# Designing a minibinder against a plasmid stabilization protein

The target is a plasmid stabilization protein from Arcicella.

Target sequence: MERILKNIELERAAEIAYDSLKESSRNEIENSLKSVLKNNNQQNIELLPVAGDPKEYYIMNVGIYKVIFEREPDMLHVHAILSGSFGR

Starting binder: MSLEEEYEEIVKKVKELIEELRKKYPDDEHIKSYEEALDKNKGDIAGYIFELFQFIRYLERSDDEEIKEIAKQLEDAFIALVKINMAEQ

Predicted structure:
């Protein structure tokens, strides 16, 4: 078990989705999130703006999944994991 | 109950909560804009979920406890929709 999971918090919706995934998909998402924590440059991440909110939310594409997360200095808060073709 | 029926019930609940917001805050243009975006995405569950996420984050910035309470109920709807999205996968 990697220590990096203590710096990645899954909100309730994300936890439910994550637990429903097969192992290979969980590993792929986990590795992508760990890469974000290391500040690696990722081309698969987009800003998700909220009206009047200075806080930044992100969408990251991992295979067929879209991962919505919020970044803090030493923590990622994952709000959702979705599947399907989505134009954003 | 089928997943489609569950989806329709949740969307109905979201509409009821938005109507409540509009009655109490009729001049809030962002509430109206998010309502329009949600309506536009009713045929696309993933798009609907993205708009609902943004709407909830907007509402949570309010100092108004009535808005915050409605945002909590919308969060429950958001969780239920994510479950449906993953189950339909």
């Amino acid at each position: 078990m990697e220590r990096i999971l203590k710096n990645i918090e899954l909100e309730r919706a994300a936890e439910i989705a994550y637990d429903s995934l097969k192992e290979s998909s969980r590993n792929e998402i986990e590795n992508s999130l760990k890469s974000v924590l290391k500040n690696n440059n990722q081309q698969n991440i987009e800003l998700l703006p909220v009206a009047g909110d200075p806080k930044e939310y992100y969408i990251m594409n991992v295979g067929i999944y879209k991962v919505i997360f919020e970044r803090e200095p030493d923590m990622l808060h994952v709000h959702a994991i979705l599947s399907g073709s989505f134009g954003r | 109950m089928s997943l489609e029926e569950e989806y329709e019930e949740i969307v109905k609940k979201v509409k009821e909560l938005i109507e409540e917001l509009r009655k109490k805050y009729p001049d809030d243009e962002h509430i109206k804009s998010y309502e329009e975006a949600l309506d536009k995405n009713k045929g696309d569950i993933a798009g609907y979920i993205f708009e609902l996420f943004q709407f909830i984050r907007y509402l949570e910035r309010s100092d108004d406890e009535e808005i915050k309470e409605i945002a909590k109920q919308l969060e429950d709807a958001f969780i239920a929709l994510v479950k449906i999205n993953m189950a339909e996968q």

All structures and binding changes here come from a computer model assessing predicted interfaces, not from experiment.

## The flanking helices and helix 3

What do H30K in binder helix 2 and N85L in helix 4 do to the starting design, our reference? The modelled interaction gets weaker. Lysine still touches target A51, but leucine cannot replace asparagine's hydrogen bond to the backbone of target S83, a plausible cost.

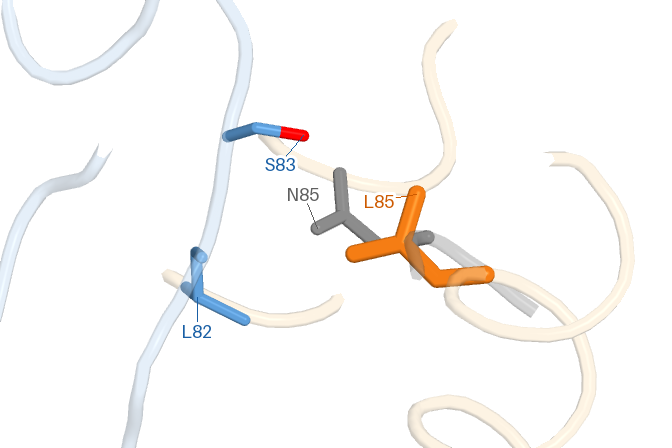
N85L near target L82 and S83, with the old side chain gray, the new one orange and target residues blue. Dashes in these pictures mark polar contacts in a single prediction; the text counts only contacts that most of the models share.

How about A46G and R57K in helix 3, with N85Q? They are predicted to be harmless, and the reference stays. Glycine nearly loses target F86, while lysine adds a hydrogen bond to target H79 and glutamine keeps the one to target S83. Gains and losses may cancel.

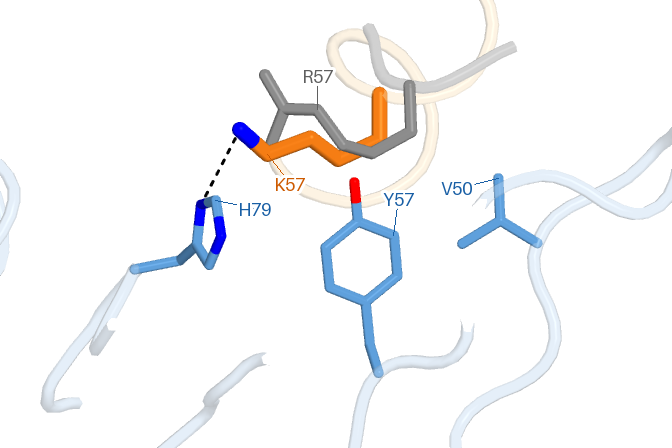
R57K beside target V50, Y57 and H79.

What follows from Y34K, F50W and I79D, one in each of these helices? Predicted binding falls sharply. Lysine abandons tyrosine's hydrogen bond to the backbone of target A51, and tryptophan loses target F86 and R88. Aspartate forms a salt bridge with target R12, apparently too little compensation.

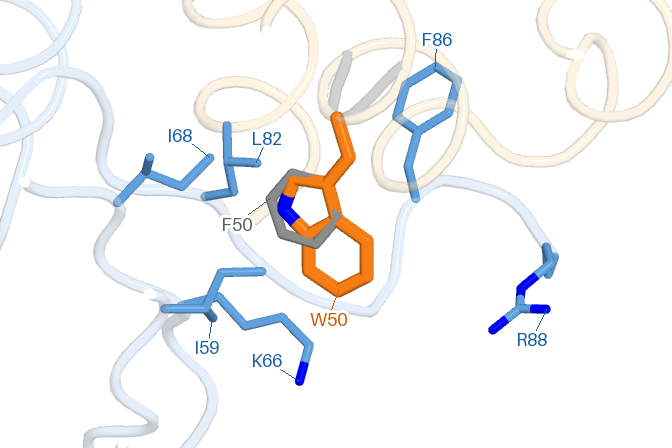
F50W among target I59, I68, L82 and F86.

And Y58M in helix 3 with M86I in helix 4? The modelled interaction gets stronger, making this the reference. Methionine only grazes target A51, where tyrosine rested, and isoleucine keeps target A17, L21 and Y65 but loses L82. These thinner contacts do not explain the gain.

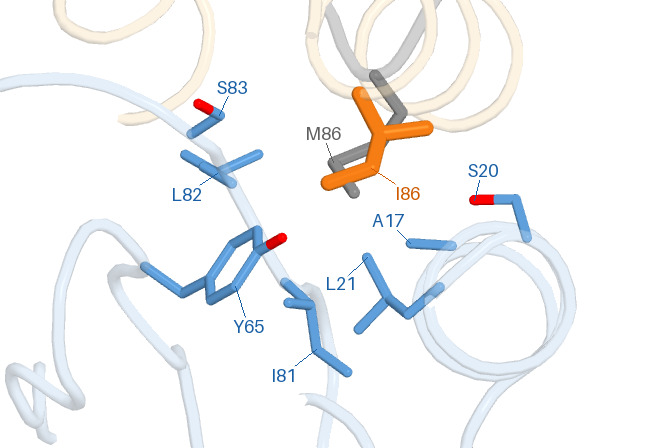
M86I near target A17, L21, Y65 and L82.

## Contacts with the target's loops and helix

What happens with D44E, in a binder loop, and F78L in helix 4? The pair is predicted to be very harmful. Either acid barely reaches the target, while leucine gives up phenylalanine's packing against target A13 and A80. That loss may matter, but neither edit is tested alone.

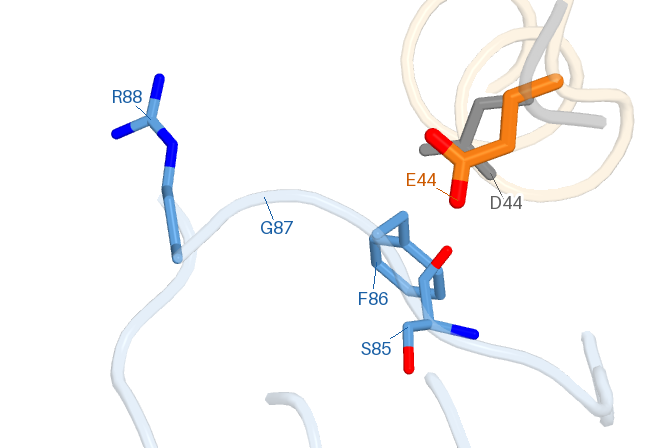
D44E near target F86 and G87.

How do R57P and I86L fare? The modelled interaction gets much weaker. Leucine trades target L21 for L82, and proline loses arginine's contacts with target V50 and Y57. Lacking a backbone NH, proline may also distort helix 3.

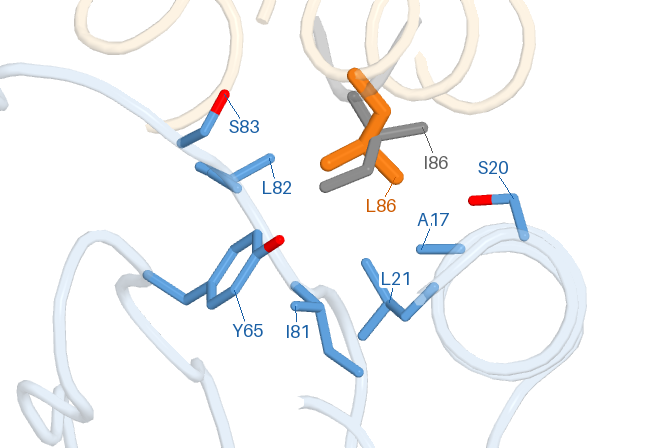
I86L near target A17, L21, Y65 and L82.

What about Q54Y and R61A in helix 3, with V82S in helix 4? The prediction is weaker binding. Tyrosine adds target R88, but alanine forfeits a hydrogen bond to the backbone of target G52 and a salt bridge with target D53. Small, polar serine scarcely reaches target A13 and L82, which valine covered.

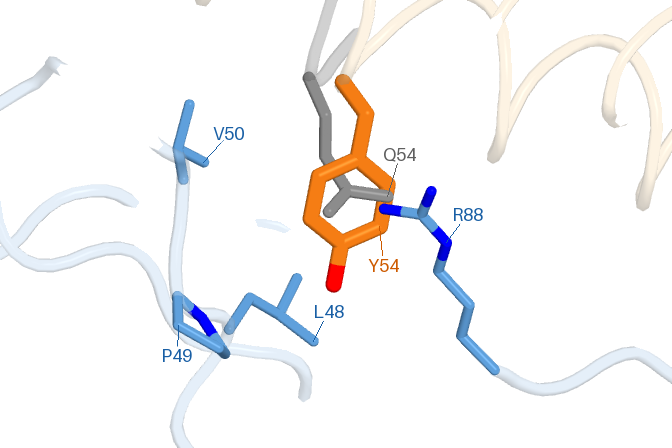
Q54Y beside target L48, V50 and R88.

## Helix 3 across the target's strands

Where do F53W, R61N and I86M take the design? They are predicted to be helpful and become the reference. Tryptophan keeps phenylalanine's contacts with target L48, Y57, I68 and H79 and adds V50, so its larger ring may cover this mostly nonpolar patch better. Asparagine retains the bond to target G52 without the salt bridge, and the restored methionine rests only on target A17.

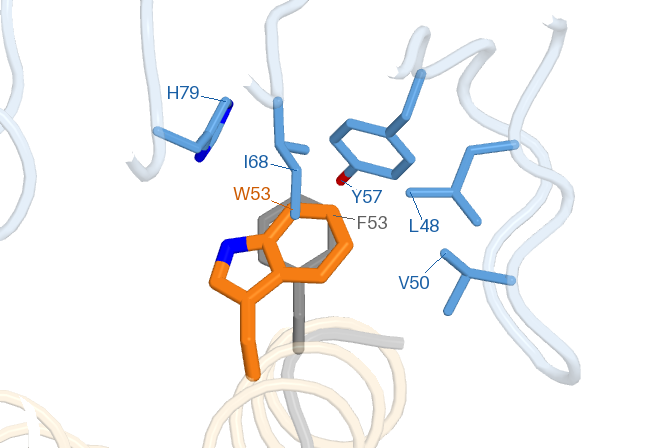
F53W against target L48, V50, Y57, I68 and H79.

What comes of Q54T and F78V? The modelled interaction weakens. Threonine still meets target V50, but valine hardly reaches target A13, and binder Y34 loses its bond to target A51. Both new residues branch near the backbone, which may suit their helices less well.

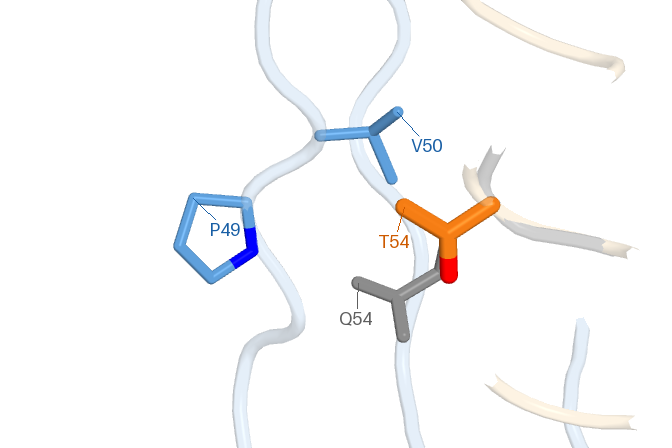
Q54T near target P49 and V50.

What if helix 3 takes Q54Y, R57W and M58Q together? Expected binding drops steeply. Tyrosine bonds to the backbone of target P49, but tryptophan lacks arginine's hydrogen bond to target H79, and glutamine leaves target G52. Binder H30 and Y34 also lose target A51, suggesting a poorer fit along that loop.

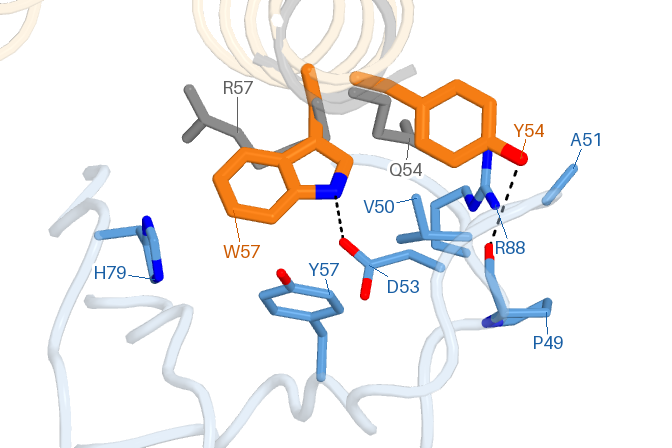
R57W and Q54Y near target P49, V50, Y57 and H79.

How does the binder respond to A46G and W53F? They are predicted to be very harmful. Glycine almost loses target F86, and phenylalanine no longer reaches target V50. Since A46G appeared earlier in a harmless combination, the smaller ring is the likelier cause.

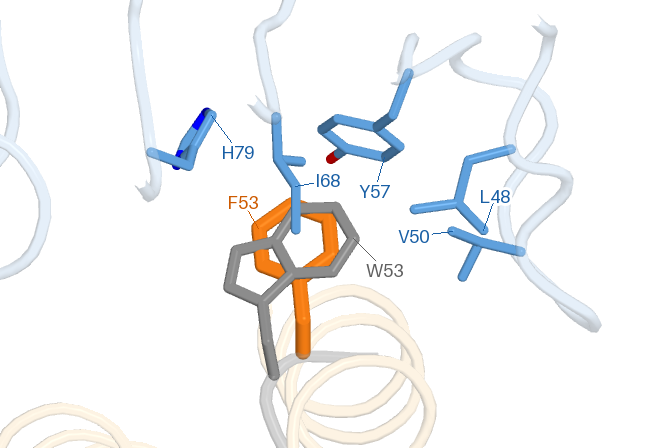
W53F against target L48, V50, Y57, I68 and H79.

## Around the target's S83–F86 loop

What is the effect of A46R with F78L? Predicted binding stays about level, and the reference is kept. Arginine swaps contact with target F86 for a hydrogen bond to the backbone of target S83, while leucine only brushes target A13. The new bond may offset that loss, or F78L may cost little here.

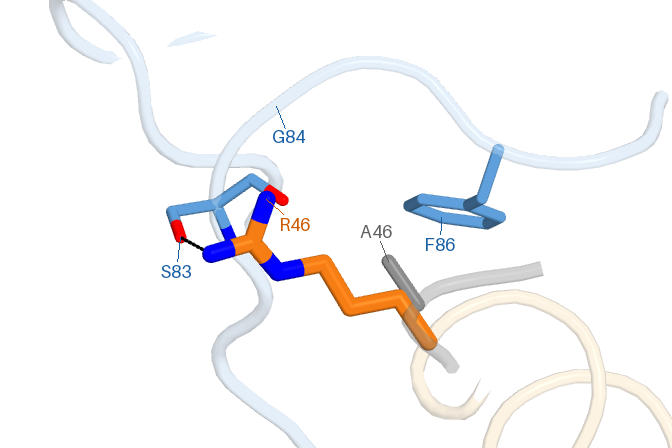
A46R near target S83, G84 and F86.

And A46P, R57W and I79S? The modelled interaction gets far weaker. Proline still touches target F86 but may strain the helix. Tryptophan loses target D53, Y57 and the bond to H79, and serine exchanges isoleucine's packing on target R12 and A13 for a hydrogen bond to R12.

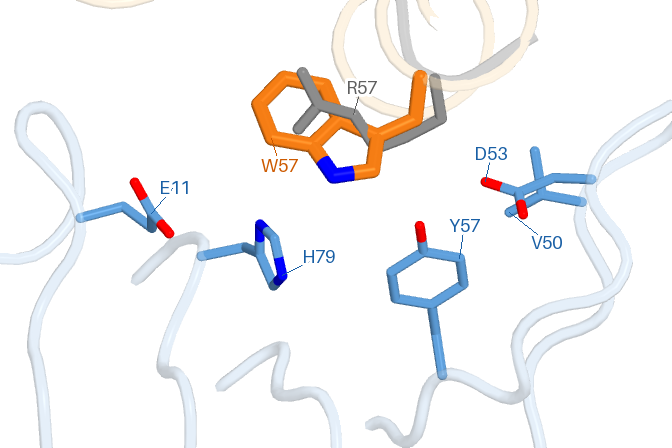
R57W near target D53, Y57 and H79.

How do the aliphatic edits F50I, R57L and I79L work out? They are predicted to be harmful. Isoleucine misses target I68 and F86, both reached by the aromatic ring, and binder L57 cannot hydrogen-bond to target H79. Binder L79 preserves the old contacts, so the other two look more responsible.

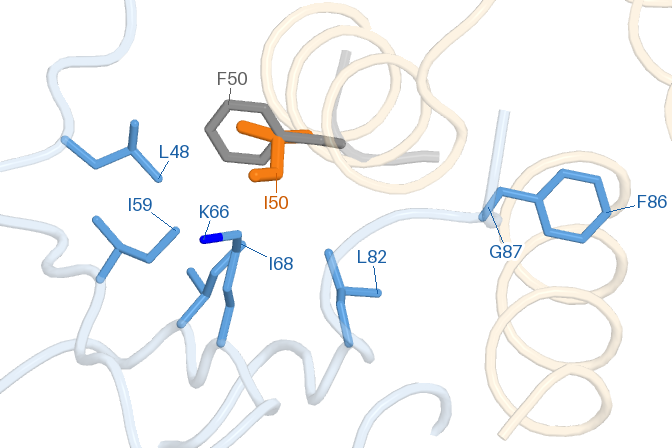
F50I among target L48, I68, L82 and F86.

What do Y34M and A46F bring? Modelled binding declines. Phenylalanine spreads beyond target F86 to K66 and L82 through S85, but methionine has no hydroxyl to bond with target A51 and makes no lasting contact. Broader packing at one edge seemingly fails to repay the loss at another.

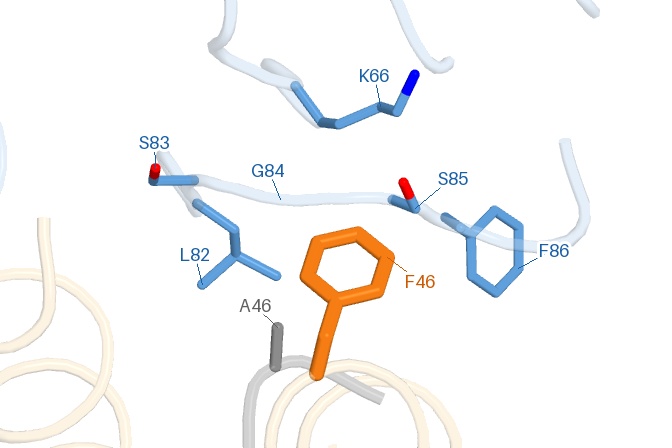
A46F near target K66 and L82 through F86.

## The edges at helices 2 and 4

What does the step with H30Q and V82T do? The modelled interaction gets stronger, giving a new reference. Glutamine touches target A51 and G52 more lightly than histidine did, and threonine, like valine, only skims target A13 and A17. Nearby, binder N85 regains its bond to the backbone of target S83 and binder M86 meets target L82. Helix 4 may sit better, though neither edit can be credited alone.

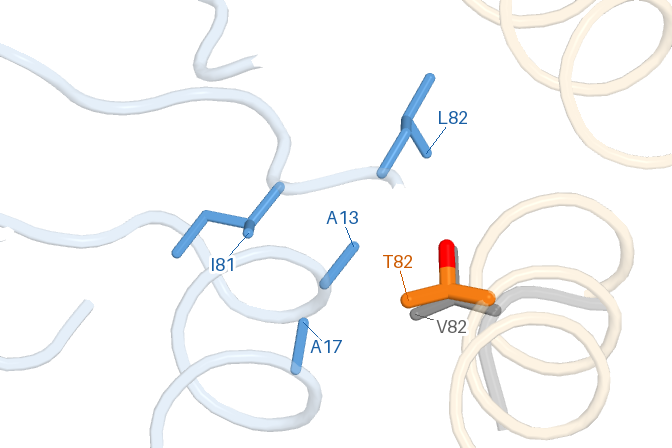
V82T near target A13, A17, I81 and L82.

## The whole interface

This design is the best overall, with much stronger predicted binding than the start and a confidently modelled interface. It carries H30Q, F53W, Y58M, R61N and V82T.

Final binder: MSLEEEYEEIVKKVKELIEELRKKYPDDEQIKSYEEALDKNKGDIAGYIFELWQFIRMLENSDDEEIKEIAKQLEDAFIALTKINMAEQ

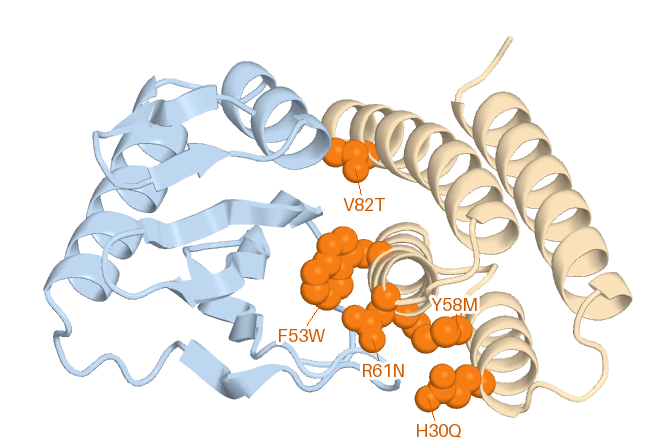
The final complex, with the target pale blue, the binder pale orange and side chains that differ from the start as orange spheres.

What does this target want? The predictions favor an aromatic centre on binder helix 3: F50 against target L48, I68 and F86, and W53 across target L48, V50, Y57, I68 and H79. Beside it, binder position 57 appears to suit a long, positive side chain, arginine or lysine.

At the edges, they favor hydrogen bonds to the target's loop backbone, from binder Y34 to A51, N61 to G52 and N85 to S83. Nonpolar binder I79 and M86 rest on the target's helix, as does F78, although leucine is tolerated there in one combination.

Proline in helix 3, tryptophan at binder position 57, a small polar residue at 79, and replacing Y34 or F50 appear only in designs predicted to be weaker. These edits all came with others, so treat them as cautions rather than rules.